The target was a bacterial ferredoxin.

Target sequence: MSDLCTISFPATDYPPLTLQPHQNLSEHLTIQNSPVLFGCRTGICGTCLVEVFGEISPPQLDEQEMLETLAPQQPNARLACQLNCTKNIEIRRLEK

Starting minibinder sequence: SKKYRITTLMESRRAIEDIAELLRLLKEKKGLKDPTLIIERAIRKGMPMWKVIIEIPKSKEAERFVETQRRLRENNPKAAEEFGENIREVN

This is the structural model for those sequences.
Amino acid sequence: MSDLCTISFPATDYPPLTLQPHQNLSEHLTIQNSPVLFGCRTGICGTCLVEVFGEISPPQLDEQEMLETLAPQQPNARLACQLNCTKNIEIRRLEK
Amino acid sequence: SKKYRITTLMESRRAIEDIAELLRLLKEKKGLKDPTLIIERAIRKGMPMWKVIIEIPKSKEAERFVETQRRLRENNPKAAEEFGENIREVN
Repeated sequence: MSDLCTISFPATDYPPLTLQPHQNLSEHLTIQNSPVLFGCRTGICGTCLVEVFGEISPPQLDEQEMLETLAPQQPNARLACQLNCTKNIEIRRLEK
Repeated sequence: SKKYRITTLMESRRAIEDIAELLRLLKEKKGLKDPTLIIERAIRKGMPMWKVIIEIPKSKEAERFVETQRRLRENNPKAAEEFGENIREVN
């Protein structure tokens, strides 16, 4: 028995999703169940840019460098294709 | 070798527009010079996709960007395998 990770999408009609811990969001989130969009899924395109609130590991240096270019001065910005769900979080799509 | 070449598959036209914008930002803010973007139609597992080829003349800025891309792929090998992406040096 493991703790599950719940992802909520505030200010949208999408109901919360529950994932097994440590699963990558890009493997489970779709246009049918989330407001998040994926393109390359390898971190280059930035289509999956989101705001994340809650307990989550900080971005690794390579993600951080991309975020400095793609979303300067956005402290909660993340690339969803680089996220693994470990604790309950809230996600909002970040419009550029 | 004179250039880096990054090849990747993308699921949507939105992602192509986003990579074009990234390249513009890298030129303006990081001094990246003369990137070339080539886009081709492709099919993966029966699904239409876009094959995107980015060529960047070697420079300090290009090297930094390419190294970041190599590391992102190493941190997410399932996605790297799924989308057939590679990075190489070419003449």

All structures here were modeled, so every effect on binding is a prediction, not a measurement.

Round 1 tried R71M+R73F+E85K in the binder. R71 had rested against target D62, R73 had grazed target T42, and E85 had hydrogen-bonded to that threonine. The prediction came out about level, and the starting design was kept. M71 still reached D62, while F73 had no stable contact and K85 only brushed target T42 and I44. The three effects may have been small or may have canceled.

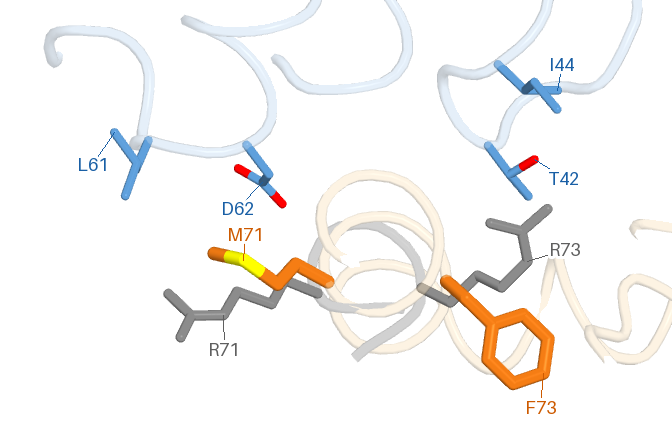
R71M and R73F near target T42, I44 and D62, with old side chains gray, new ones orange and target residues blue. Only one of the repeated predictions is pictured each time, with dashes for its possible hydrogen bonds; a bond that most other predictions lack is treated as absent in the text.

Round 2 made F65L in the binder's second helix, where the phenylalanine lay against target I44. This came out ahead in the prediction and became the best design so far. L65 only skimmed target M66, but binder Q69 gained a hydrogen bond to the backbone of target G43. The smaller side chain may have let the helix settle differently against that loop.

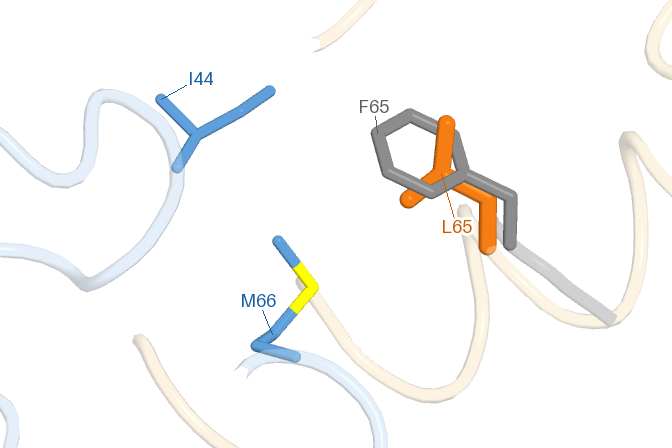
F65L beside target I44 and M66.

In round 3, L26A shortened a first-helix leucine that touched target T69. The prediction put it behind. Alanine scarcely reached T69, and binder Q69 lost its bond to target G43, suggesting that the leucine's nonpolar bulk helped seat the binder.

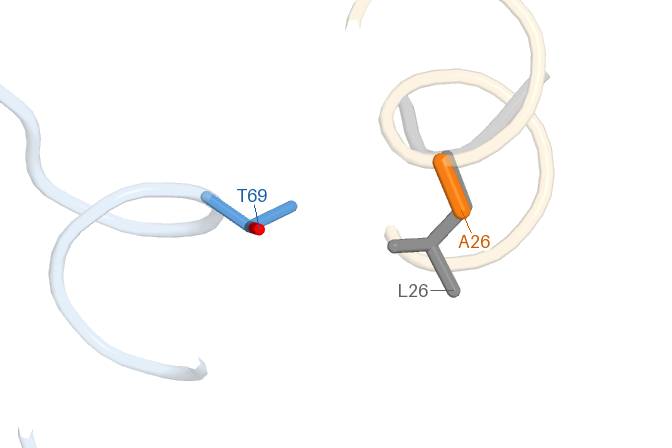
L26A beside target T69.

Round 4 combined E11R+R14Y+E85D. E11 had formed a salt bridge with target R41, R14 had sat near the like-charged target R93, and E85 had hydrogen-bonded to target T42. The combination came out behind in the prediction. R11 and Y14 made only glancing contacts and D85 no steady ones, while binder M10 and D18 let go of target C40 and T47, respectively. Reversing the charge opposite R41 was a plausible cause, though it was not tested alone.

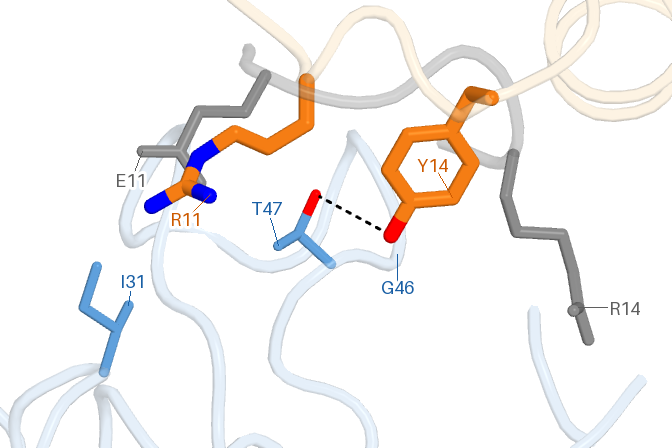
E11R and R14Y near target I31, G46 and T47, with the old binder laid onto the new pose.

Round 5 introduced I6W on the binder's first strand, where isoleucine lightly touched target I44. It fell far behind in the prediction. Tryptophan pressed against target C40 and I44, but binder L22 lost target M66 and binder Q69 lost its bond to target G43. The large ring probably made its contacts at the expense of the helices' fit.

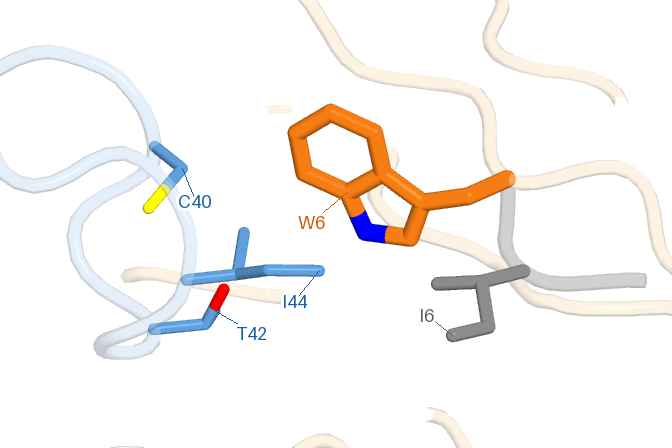
I6W among target C40, T42 and I44.

Round 6 tested R14E+T68K+N76V. R14 had been near target R93, and T68 had contacted target D62 and M66 while hydrogen-bonding to E65. N76 had hydrogen-bonded to target S26 and the backbone of R41 and C81. In the prediction, this variant trailed the best design so far. E14 met target L37 and K68 formed a salt bridge with E65, while V76 simply leaned on target T42. Valine's side chain cannot make hydrogen bonds, a loss that may have outweighed the new bridge, but the three effects could not be separated.

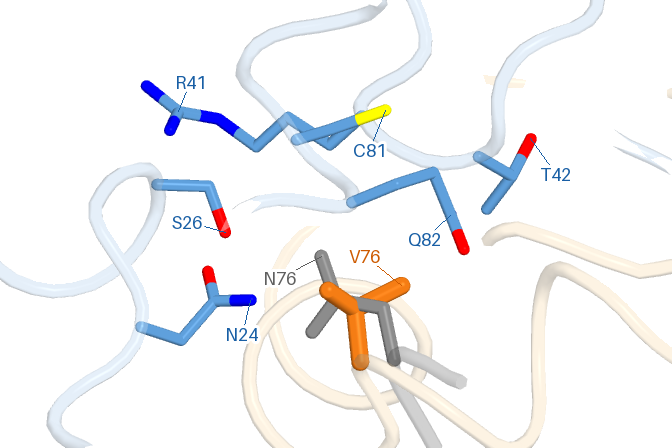
N76V with target S26, R41, T42 and C81.

The mutation in round 7 was R71E, at an arginine that formed a salt bridge with target D62. It came out behind in the prediction. The glutamate stayed against D62, likely turning attraction into repulsion, and binder E85 also lost its hold on target T42.

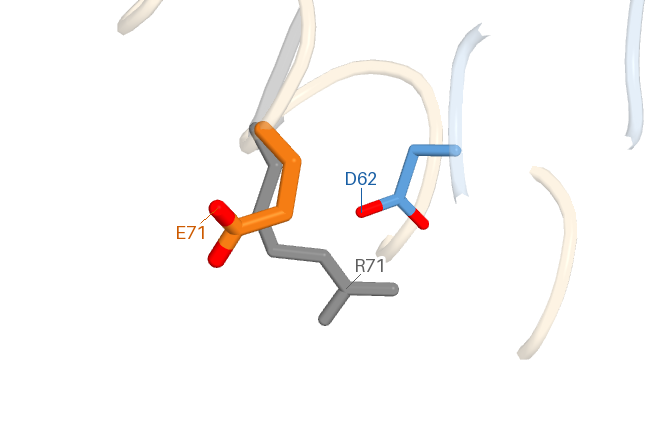
R71E opposite target D62.

Round 8 made L72R, replacing a leucine nestled among target G43, D62, E63 and Q82. The prediction placed it far behind. Arginine lay along target T42 and G43 instead, hydrogen-bonding to the T42 backbone, while binder Q69 and N76 lost bonds to the target backbone. The site appeared to suit a compact nonpolar side chain better than a long charged one.

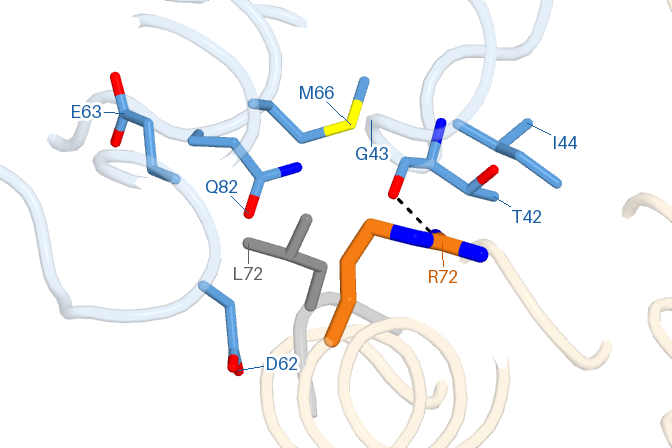
L72R among target T42, G43, D62, E63 and Q82.

Round 9 returned to the arginine paired with target D62, this time with R71G. The variant came out ahead in the prediction, so R71G was carried forward with F65L. Glycine hardly touched D62, but hydrogen bonds appeared from binder T8 to target T42 and from binder N75 to target Q60, as some others were lost. Removing the side chain may have allowed a useful shift without the repulsion glutamate had brought, although the contacts did not clearly explain the gain.

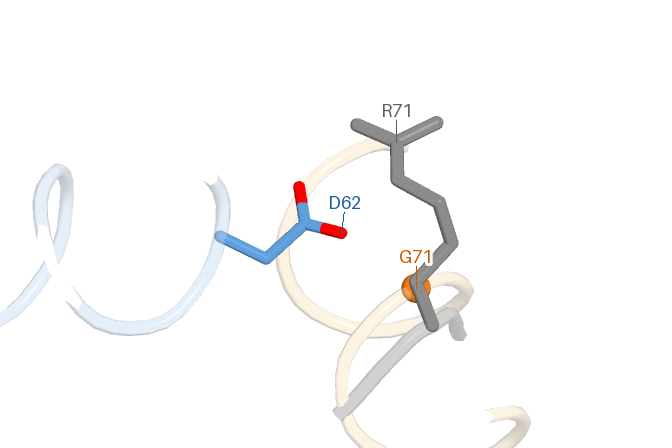
R71G opposite target D62.

In round 10, E11D shortened a loop glutamate that by then only brushed target G39 and R41. It landed far behind in the prediction. D11 lay against target L37, and binder M10 and A15 lost contact with target C40 and G39, respectively. Because the charge was unchanged, side-chain reach or the shape of the binder's loop probably mattered.

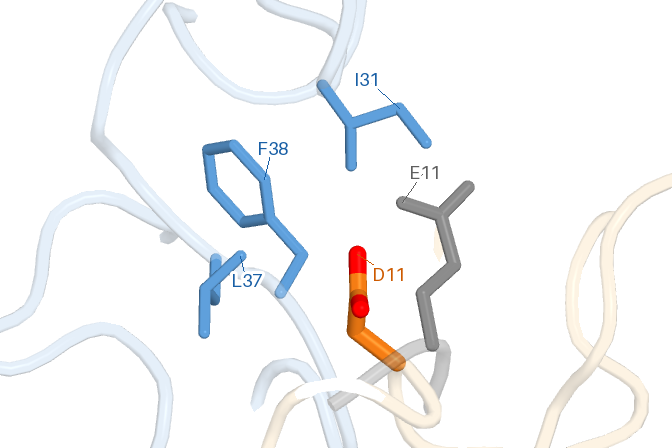
E11D near target I31, L37 and F38, with the old binder laid onto the new pose.

Round 11 tried E85Q, at a loop residue that had no lasting target contact in the best design so far. The prediction left it behind. Q85 hydrogen-bonded to target T42, but binder T8 lost its own bond to that residue and binder D18 lost a salt bridge with target K96. The new bond seemed to be a poor trade.

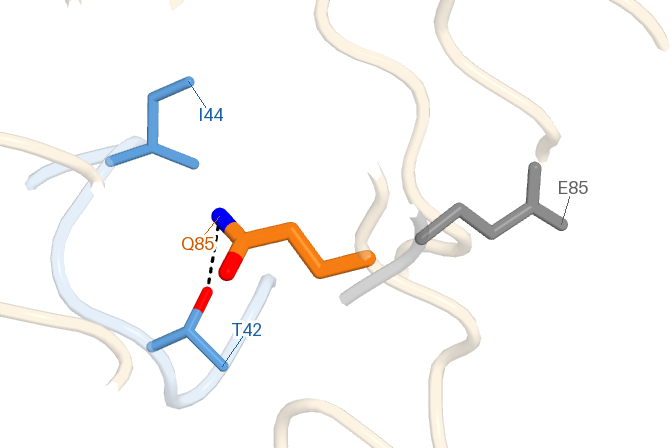
E85Q near target T42 and I44.

Round 12 made A80E in the binder's third helix, where alanine just reached target T42. This came out behind in the prediction. The glutamate found no stable partner, and neighboring binder A79 came away from target R41. An unpaired charge at the edge of the interface may have been the cost.

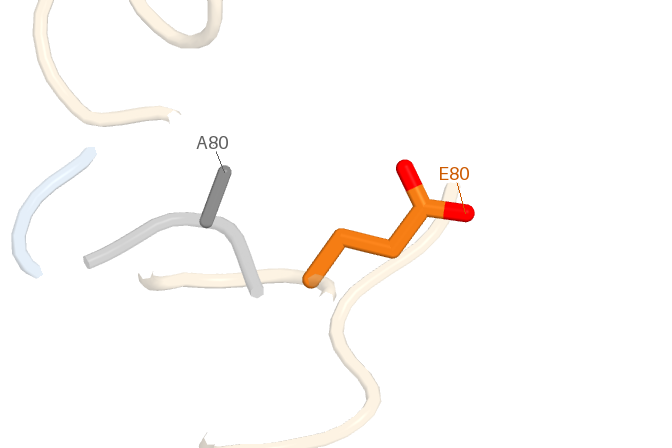
A80E, with the old binder laid onto the new pose and no target residue close enough to draw.

Round 13 applied L65V to the leucine that skimmed target M66. The variant finished behind in the prediction. Valine made no steady contact, and binder L22 and T68 lost their packing against target I44 and M66, respectively. Smaller was therefore not always better at this position: valine may have been too short, and its branching near the backbone suits helices less well.

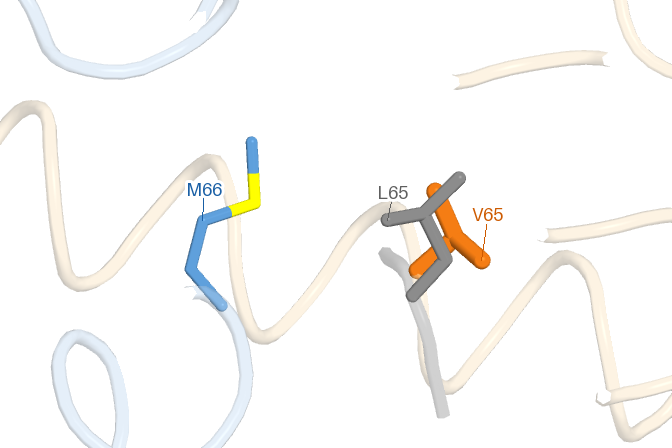
L65V near target M66.

In round 14, A79G removed a methyl group that rested on target R41. The prediction was essentially unchanged, and the mutation was not kept. Glycine still grazed target R41 and T42, and binder E11 gained contact with target F38 and G39. Either the methyl contributed little or those gains offset its loss.

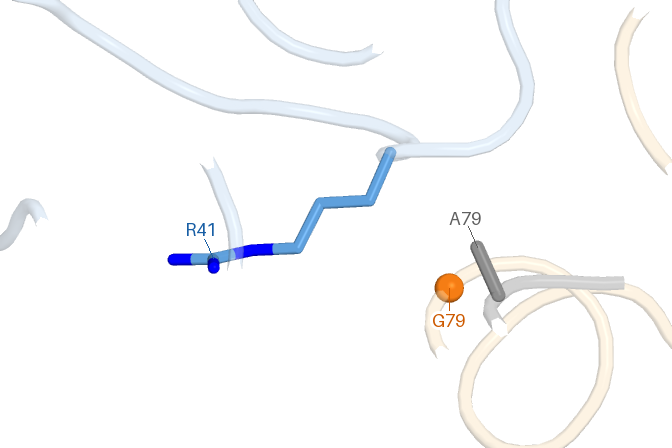
A79G beside target R41.

Round 15 combined L65F+T68R+G71R. L65 and G71 had only light contact with target M66 and D62, respectively, while T68 sat against target D62, E65 and M66. The set came out ahead in the prediction and became the best design so far. F65 again covered target I44, R71 regained its salt bridge with D62, and R68 formed one with E65 while lying against D62 and M66. Two arginines plausibly complemented this acidic target helix, with the hydrocarbon part of R68 preserving the packing threonine had supplied.

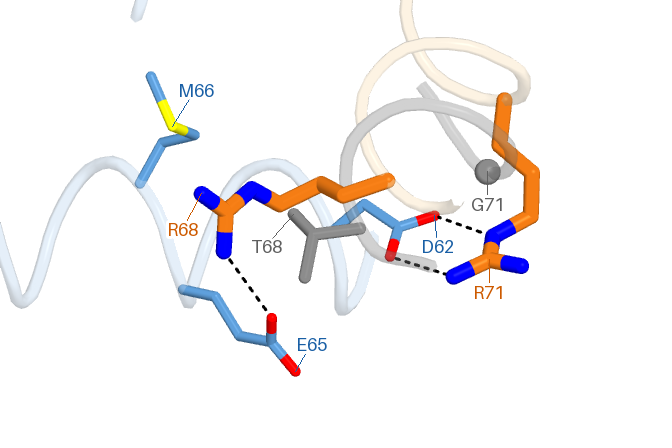
T68R and G71R facing target D62, E65 and M66.

Round 16 tested A15Y, at a first-helix alanine tucked against target G39 and C45. It came out behind in the prediction. Tyrosine kept G39 but exchanged C45 for target T47, and binder E11 lost its backbone hydrogen bond to G39. The ring was probably too bulky for such a close approach to the target loop.

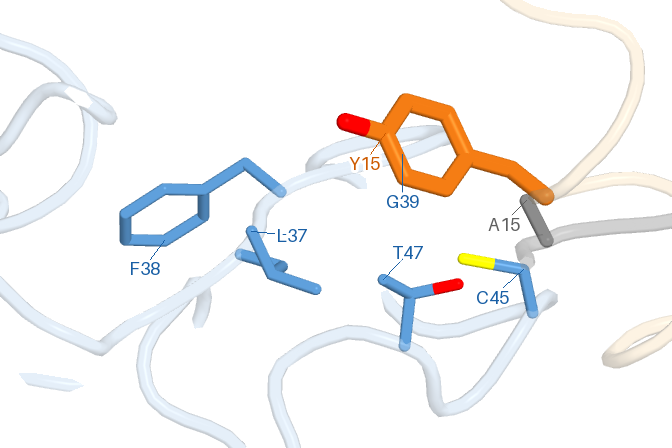
A15Y among target L37, F38, G39, C45 and T47.

The best design overall was the one from round 15: SKKYRITTLMESRRAIEDIAELLRLLKEKKGLKDPTLIIERAIRKGMPMWKVIIEIPKSKEAERFVERQRRLRENNPKAAEEFGENIREVN

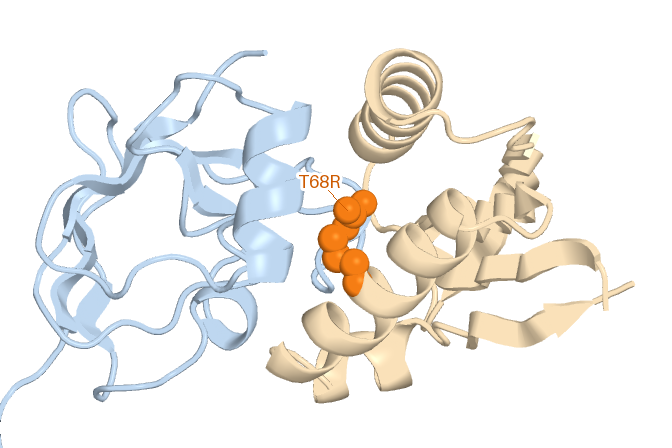
The whole final complex, with the target pale blue, the binder pale orange and the side chain changed by T68R shown as orange spheres.

This design came out far ahead of the start in the prediction. Because round 15 reversed both F65L and R71G, it differed from the start only by T68R, so that comparison isolated the mutation's benefit. Lysine had made the same salt bridge in round 6, but was never tested alone.

The predictions favored a binder that held two parts of this ferredoxin. Against the target's acidic D62 and E65, they favored arginine at binder position 68, flanked in the best design by R64 and R71. Position 71 also accepted glycine, but glutamate there was disfavored. Nonpolar side chains carried the adjoining surface: binder L72 between target G43, E63 and Q82, binder L22 against target M66 and L70, and binder I6, I19 and F65 around target I44. Leucine also served at position 65, where it was preferred to valine, and it was preferred to alanine at position 26.

Along the target loop from F38 to T47, the predictions favored a close fit. That meant a small alanine at binder position 15 and glutamate, with its full length, at position 11 beside target G39 and R41. In the best design, binder M10 covered target C40 and C45, while the polar binder residues D18, Q69, N76 and E85 supplied hydrogen bonds. The changes to avoid, by these predictions, were large aromatic rings at binder positions 6 and 15, aspartate at 11, arginine at 72, glutamate at 80 and glutamine at 85. A new contact was often predicted to be worth less than the ones it displaced.